The target is thiamine biosynthesis protein ThiS from Chloroflexota.

Target sequence: MQIQVVLHAVLREKLPPQARGRAVLTLPEGAALRDVLAQLNLDRHVTCAVNGRVQRDLSTPLRDGDEVHCFRAAGGGCLSL

Starting antibody Fv, numbered sequentially along each chain: VH: QVQLQESGPGLVKPSETLSLTCTVSGFSASSASIHWVRQAPGKGLEWLGVISYGVPPEYNTPFTSRLTISVDTSKNQFSLKLSSVTAADTAVYYCARDSGMALDHWGQGTLVTVSS VL: EIVLTQSPDFQSVTPKEKVTITCRASQSVYRMLHWYQQKPDQSPKLLIKHANQLESGIPSRFSGSGSGTDFTLTINSLEAEDAATYYCQQSDPTELTFGQGTKLEIK

The predicted pose of the binder on its target:
């Protein structure tokens, strides 16, 4: 499956500068949010929103074409895009 | 190149506070998550806690009352303080970088002996 | 707390042999299981992350498998330099724990 990923703020450093914080990941069918964190070498304090909803459960299943926004939340903030 | 290096006194008296510093290079302390892990002589690895800049640290449950982990991004340094030490706290102390929820780079470790 | 139990605790091995080390988790850790090598007087070194992903610079004789509760580290053709203690580590849930270690010695 292909997943659209947008990294925010300091997390953009995990990608080449020309990517401007955006990547398309190819993940196996049945992949979960944890697999996005793992493939991008994101750490345990990263928060993600899947299709505009913050998902705290790393077992959250992903579907082909899902859009995942990753950010470092301070004090439990919510990011909607 | 990514490097981490622990430093601090090698000897600490019982009941005092153990203080360590982890100096990092090849990456920014403001964009990293750093773990502290210790190993008693001849024993296995024990996770102590983790910190990221701008996020409250997390501690392994047995240490929540004695352990403080902090970061100073202007110095690219992480710090550990463990209060009220006993001989059971004698160990090699490591700092390690989180990458994909694994520990991809470790410091060389520093031995701390708790002894009168 | 998730407990990781490694087997065996110790193994004496001959070069060129296939070596298998197991790690059993007390509850599912999905694929969030990592393997480290620690040689005497050295820091641990990451070998395998996420059950089966070989870290850059690690020889291809190392491999990992498993998911859920049962995991295996395999060394397909042991080299003398592989004498070390091996640890598994989990990172799901959010707290980290290590297995007790498996020591490999060369006969």
């Amino acid at each position: 499956m292909q997943i659209q990923v947008v990294l925010h703020a300091v997390l953009r450093e995990k990608l080449p500068p020309q990517a401007r914080g955006r990547a398309v990941l190819t993940l196996p069918e049945g992949a979960a949010l944890r697999d996005v964190l793992a493939q991008l070498n994101l750490d345990r304090h990263v928060t993600c929103a899947v299709n505009g909803r913050v998902q705290r459960d790393l077992s959250t299943p992903l579907r082909d074409g899902d859009e995942v926004h990753c950010f470092r939340a301070a004090g439990g903030g919510c990011l909607s895009l | 190149q990514v490097q981490l290096q622990e430093s601090g006194p090698g000897l600490v008296k019982p009941s005092e506070t153990l203080s360590l510093t982890c100096t990092v290079s090849g990456f920014s302390a403001s964009s990293a998550s750093i773990h502290w892990v210790r190993q008693a002589p001849g024993k296995g690895l024990e996770w102590l806690g983790v910190i990221s800049y701008g996020v409250p640290p997390e501690y392994n449950t047995p240490f929540t009352s004695r352990l403080t982990i902090s970061v100073d991004t202007s110095k690219n340094q992480f710090s550990l303080k463990l209060s009220s030490v006993t001989a059971a706290d004698t160990a090699v102390y490591y700092c390690a970088r989180d990458s994909g929820m694994a520990l991809d780079h470790w410091g060389q470790g520093t031995l701390v002996t708790v002894s009168s | 707390e998730i407990v990781l139990t490694q087997s065996p605790d110790f193994q004496s091995v001959t070069p060129k042999e296939k070596v298998t080390i197991t790690c059993r988790a007390s509850q599912s850790v999905y694929r969030m299981l990592h393997w480290y090598q620690q040689k005497p007087d050295q820091s641990p070194k990451l070998l395998i992350k996420h059950a089966n992903q070989l870290e850059s610079g690690i020889p291809s004789r190392f491999s990992g498998s498993g998911s859920g509760t049962d995991f295996t580290l395999t060394i397909n053709s042991l080299e003398a330099e592989d004498a070390a203690t091996y640890y598994c580590q989990q990172s799901d849930p959010t707290e980290l724990t290590f297995g007790q270690g498996t020591k490999l010695e060369i006969k």

All structures are computer models, and all effects on binding are predicted from them rather than measured.

## Mutant 1

VH S52N + VH G100W is a poorer predicted binder than the starting design. VH S52 hydrogen-bonds to target H45 and R72, while VH G100 pairs its backbone with that of target L42. The mutant cannot be placed reliably. Tryptophan may crowd the close backbone approach, but either mutation could be responsible.

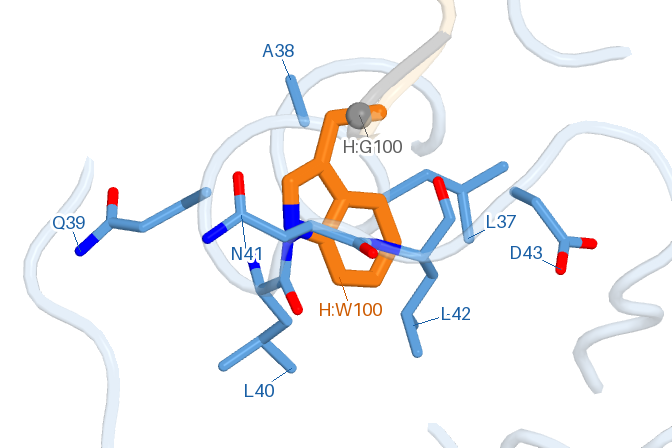
VH G100W overlaid on the earlier pose near target L37 to D43, with the old side chain gray, the new one orange and target residues blue. Dashes in these pictures mark polar contacts in a single prediction; the text follows the consensus of the predictions, so the two can differ.

## Mutant 2

VH A32R + VH S52L is computed to be unfavorable. VH A32 only grazes target D43, and leucine at VH 52 lacks the hydroxyl that serine offers target H45 and R72. Lost hydrogen bonding and added bulk are both plausible costs, though the new complex is too uncertain to show either.

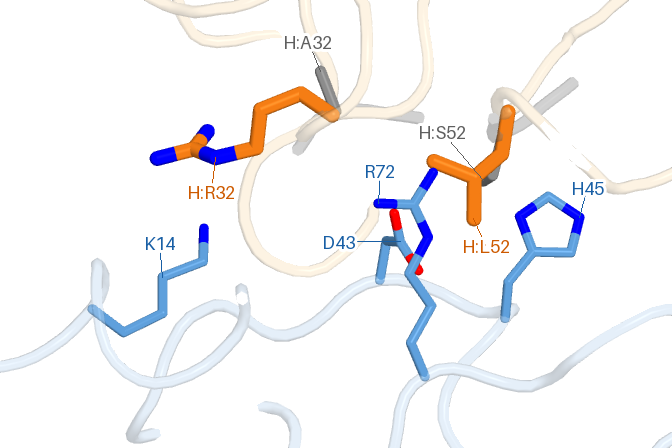
VH S52L and VH A32R with target K14, D43, H45 and R72.

## Mutant 3

VH S31D + VL P93R gives a predicted gain and becomes the best design so far. VH D31 keeps the serine's contact with target V10 and trades a hydrogen bond to target E13 for a backbone hydrogen bond to target R72. That may outweigh placing its negative charge near target E13. VL 93 just brushes target R44 as either proline or arginine, and the two contributions cannot be separated.

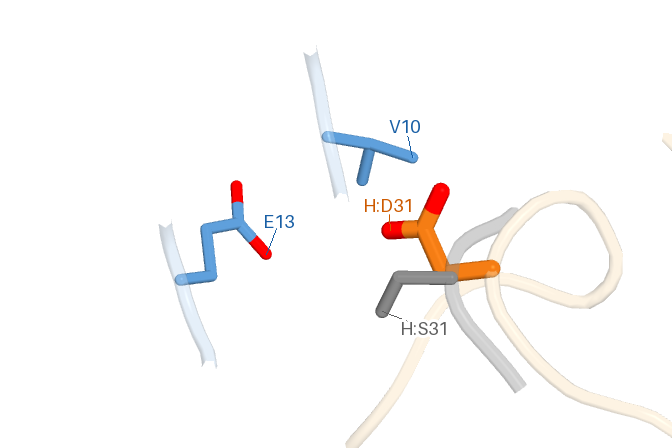
VH S31D with target V10 and E13.

## Mutant 4

A large predicted loss follows from VH G54N + VH G100E. In the best design so far, VH G54 lightly touches target A73 to G75, and VH G100 now makes its backbone hydrogen bond with target N41. No dependable placement emerges for the mutant. One or both sites may need glycine's small size or backbone freedom.

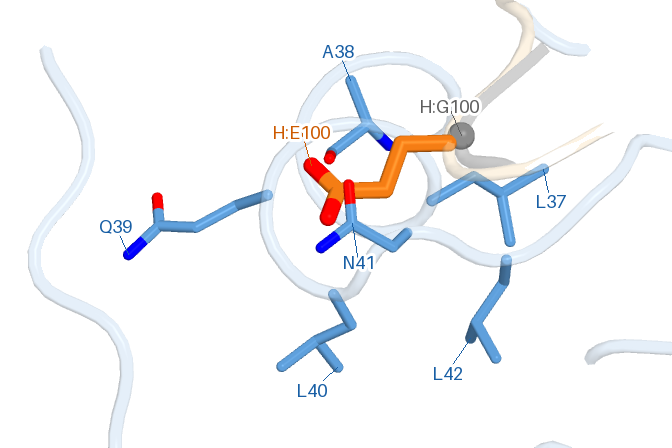
VH G100E laid onto the earlier pose, with target L37 to L42.

## Mutant 5

VH D31Y + VH E58T is predicted to be deleterious. Tyrosine replaces the compact aspartate that contacts target V10 and R72. VH E58, salt-bridged to target R44 at the start, by now only skims target H45. The mutant's position is uncertain, so a poor fit for the ring or a cost from removing negative charge remains conjecture.

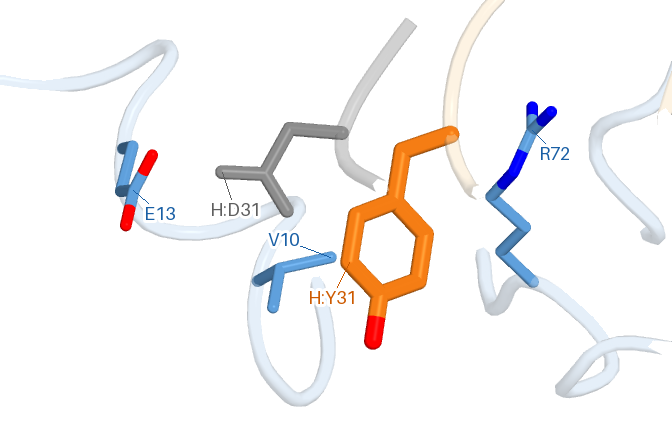
VH D31Y with target V10, E13 and R72.

## Mutant 6

VH M101L + VL T94K is far superior by the score, and both mutations carry forward. VH M101 lies against target D43 and R44, whereas leucine meets target R34, L37 and R44. Its branched side chain may fit well between the target leucine and the aliphatic stems of the arginines. The gain comes despite losing the backbone hydrogen bond from VH G100 to target N41. VL 94 stays in marginal contact with target R44, but a contribution from the lysine cannot be excluded.

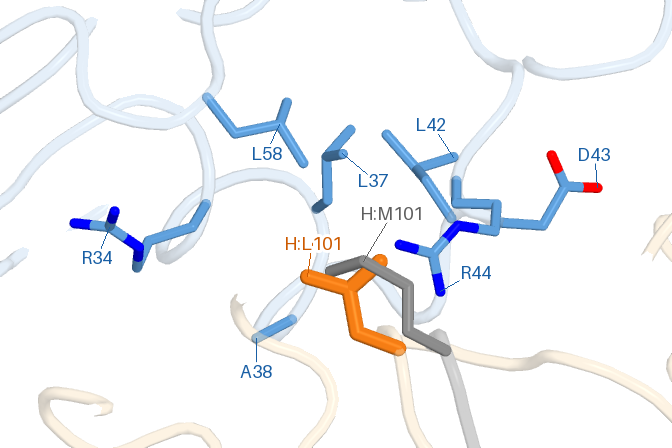
VH M101L among target R34, L37, D43, R44 and their neighbors.

## Mutant 7

VH V55G + VL R31F is computed to be strongly unfavorable. Glycine removes the side chain that rests on target H45, and phenylalanine cannot reproduce the salt bridge from VL R31 to target D35. Either loss could matter, and the modelled complex is too doubtful to distinguish them.

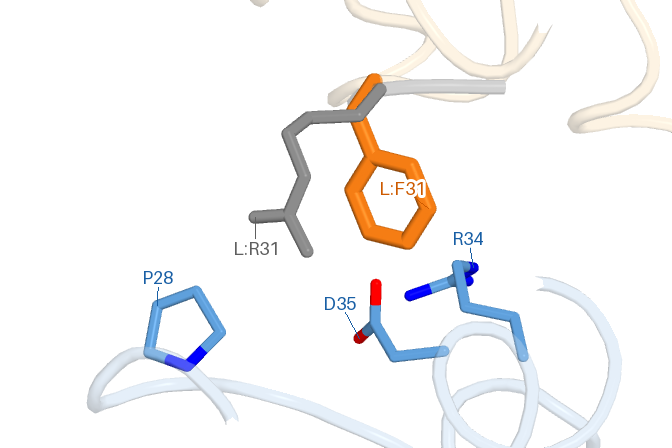
VL R31F superimposed on the earlier pose, with target P28, R34 and D35.

## Mutant 8

VL K49R is inferior by the score to the best design so far. This framework lysine hydrogen-bonds to target N41, and so does the arginine. With both bond and charge preserved, the contacts do not explain the loss.

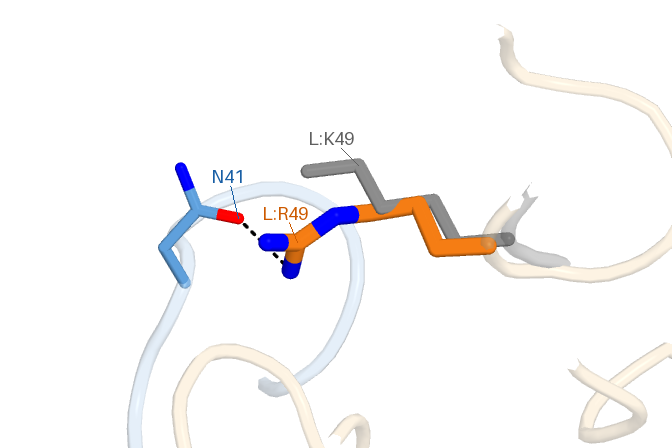
VL K49R beside target N41.

## Mutant 9

The pair VH P56D + VL K49Q yields a predicted loss. VH 56 has no consistent target contact before or after. At VL 49, the hydrogen bond to target N41 fades to a glancing contact. This may contribute, although arginine keeps the bond and also falls short, suggesting that lysine suits the site in some further way.

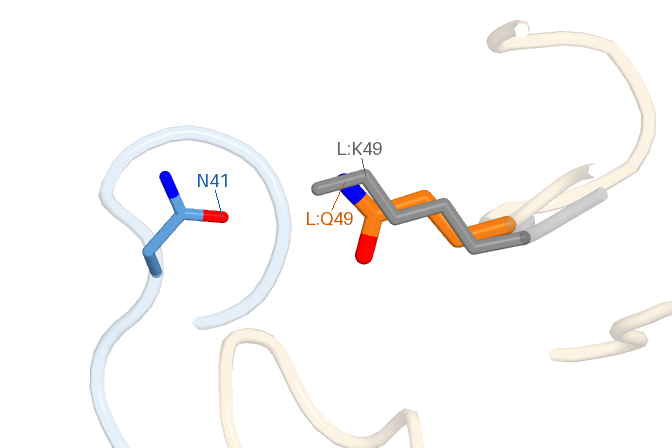
VL K49Q beside target N41.

## Mutant 10

VH D98T + VL Y30F is a much poorer predicted binder. VH T98 hydrogen-bonds to target D43 where aspartate simply lay against it, and VL F30 retains the contact with target R34. Elsewhere, VH D31 loses its contact with target V10 and swaps its backbone hydrogen bond to target R72 for a salt bridge, while VH S33 loses a backbone hydrogen bond to target D43. New contacts from VH L101 to target D43 and VL D92 to target R44 apparently do not compensate. Removing an acid near the target's D43 to H45 loop may be the cost, but it is not tested alone.

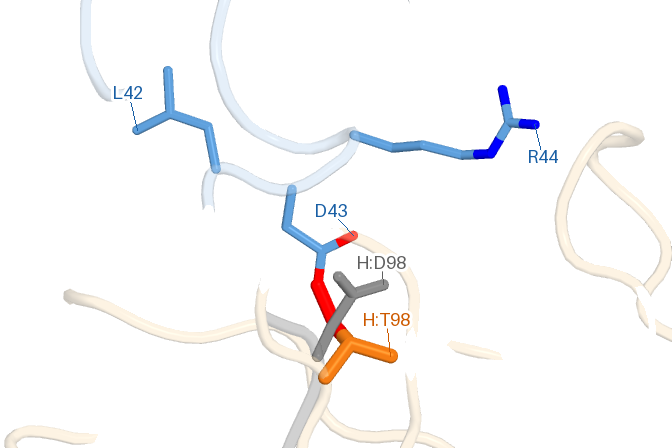
VH D98T with target L42, D43 and R44.

## Mutant 11

VL Y30H is predicted to be beneficial and joins the best design so far. Histidine lies against target R34 as tyrosine did, while VH S33 gives up its backbone hydrogen bond to target D43. The smaller polar ring may sit better beside the arginine, but the contacts offer no clear reason for the gain.

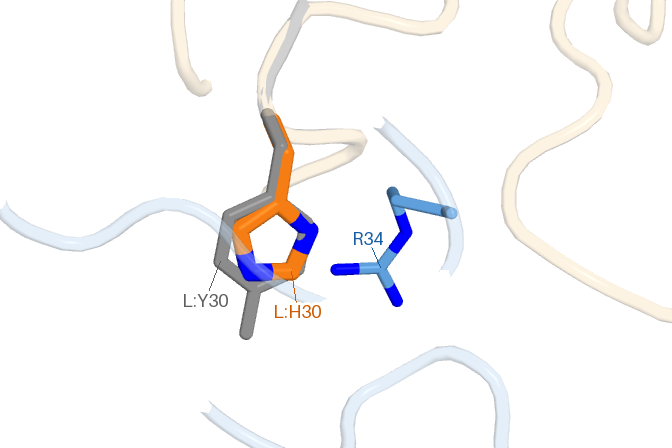
VL Y30H beside target R34.

## Mutant 12

On its own, VH S33Q produces a large predicted loss. Serine hydrogen-bonds to target D43 and H45; glutamine touches both but bonds only to H45. VH H35 and VH V50 also lose their packing against target R44, and VH D31 loses its backbone hydrogen bond to target R72, although VL S91 gains one to target R44. The longer side chain probably displaces a loop that serine holds at close range.

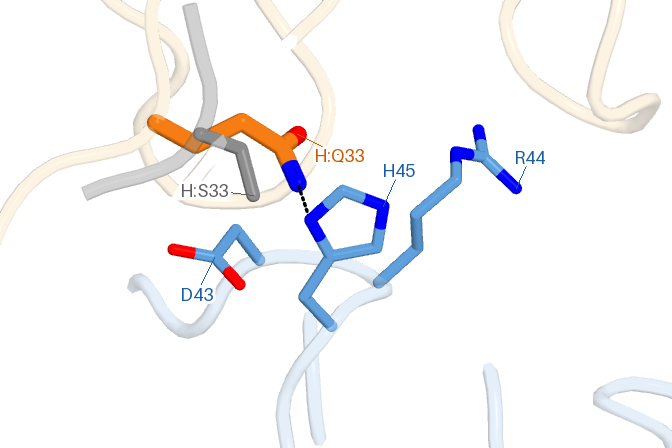
VH S33Q with target D43, R44 and H45.

## Mutant 13

VH D98Q + VL H50T is far inferior by the score. In the best design so far, VH D98 contacts target D43 and forms a salt bridge with target R44. Neutral glutamine keeps only the D43 contact, while VL T50 still meets target A38. VH H35 and VH V50 lose their packing with target R44, as does VH S33 with target D43. New contacts from VH S99 to target K14 and VH L101 to target A38 and N41 do not make up the difference. The missing charge is a likely contributor.

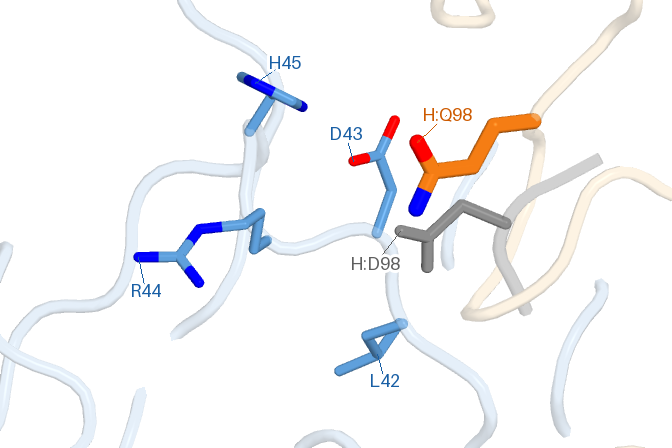
VH D98Q with target L42 to H45.

## Mutant 14

VH S30L is predicted to be neutral and is not kept. Both side chains make only slight contact with target R72, which fits a tolerant position at the rim. VH D31 gains a salt bridge to target R72 without evident benefit.

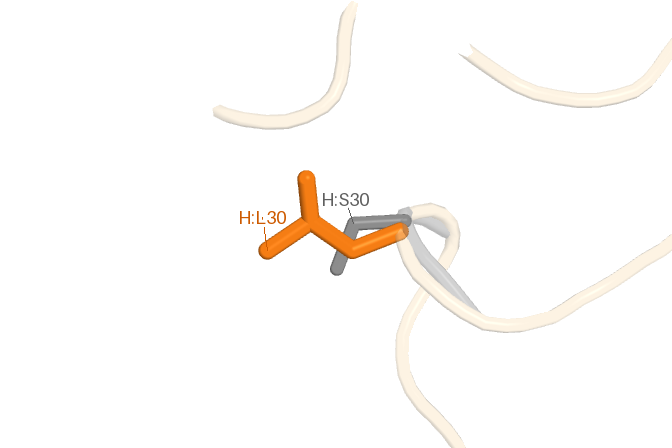
VH S30L, with no target residue near enough to be drawn.

## Mutant 15

VH D98N + VL H30E is computed to be highly unfavorable. Asparagine preserves the shape of VH D98 but cannot form its salt bridge to target R44. Glutamate could in principle pair with target R34, but it removes the ring lying there. The mutant has no trustworthy placement, though the outcome again fits a need for negative charge at VH 98.

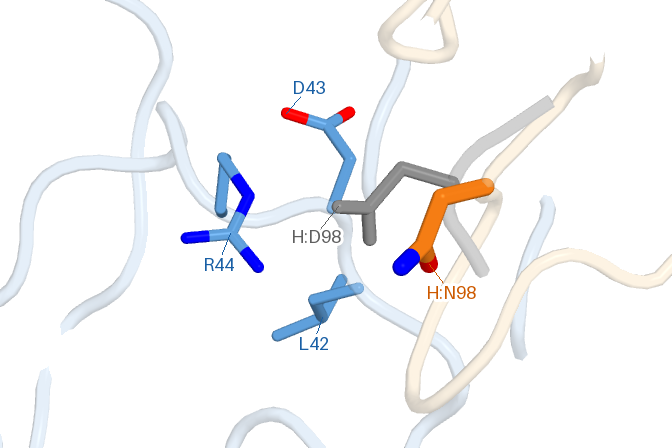
VH D98N overlaid on the earlier pose, with target L42, D43 and R44.

## Mutant 16

With VH Y53H + VH E58N, the Fv is a poorer predicted binder. VH Y53 rests against target G75, and VH E58 grazes target H45; neither replacement holds a persistent contact. Glycine leaves the target backbone accessible, and the larger tyrosine ring may cover it better, although that effect is not isolated.

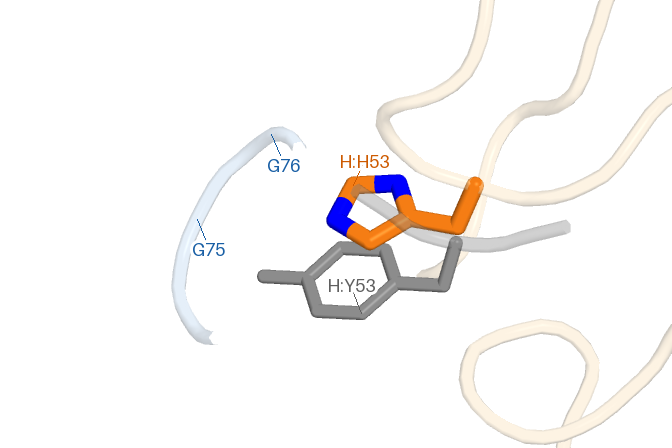
VH Y53H with target G75 and G76.

## Final design

The best design overall is mutant 11, which carries VH S31D + VH M101L + VL Y30H + VL P93R + VL T94K. It is a far better predicted binder than the start, and its interface is modelled with confidence.

Final sequence: VH: QVQLQESGPGLVKPSETLSLTCTVSGFSASDASIHWVRQAPGKGLEWLGVISYGVPPEYNTPFTSRLTISVDTSKNQFSLKLSSVTAADTAVYYCARDSGLALDHWGQGTLVTVSS VL: EIVLTQSPDFQSVTPKEKVTITCRASQSVHRMLHWYQQKPDQSPKLLIKHANQLESGIPSRFSGSGSGTDFTLTINSLEAEDAATYYCQQSDRKELTFGQGTKLEIK

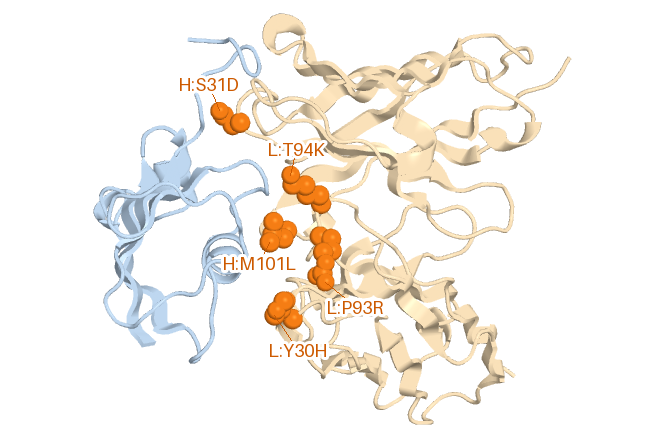
The whole final complex, with the target pale blue, the binder pale orange and side chains that differ from the start as orange spheres.

## What the predictions favor

The modelled interface centers on the target loop from L42 to H45, where the predictions favor small residues that allow close hydrogen bonding. VH S33 bonds to target D43 and H45, VH S52 to target H45, and the backbone of VH G100 to target L42. Target R44 is met by an acid, VH D98, along with VH H35 and VH V50, while VH V55 supplies a nonpolar contact to target H45.

Along the target helix from R34 to A38, the favored combination has leucine at VH 101 and histidine at VL 30, supported by VL M32, VL H50 and a salt bridge from VL D92 to target R34. Toward the edges, it has lysine at VL 49 for target N41, aspartate at VH 31 for target V10 and R72, and tyrosine at VH 53 for target G75. VL R93 and VL K94 hardly engage the target, and their own value is unresolved.

Single mutations argue against glutamine at VH 33 and arginine at VL 49. Paired mutations argue, less directly, against neutralizing VH D98, enlarging VH S52 or VH G100, and removing the VH V55 side chain or the VL R31 charge. An extra hydrogen bond or salt bridge does not ensure a predicted gain, especially when contacts with the central target loop are lost.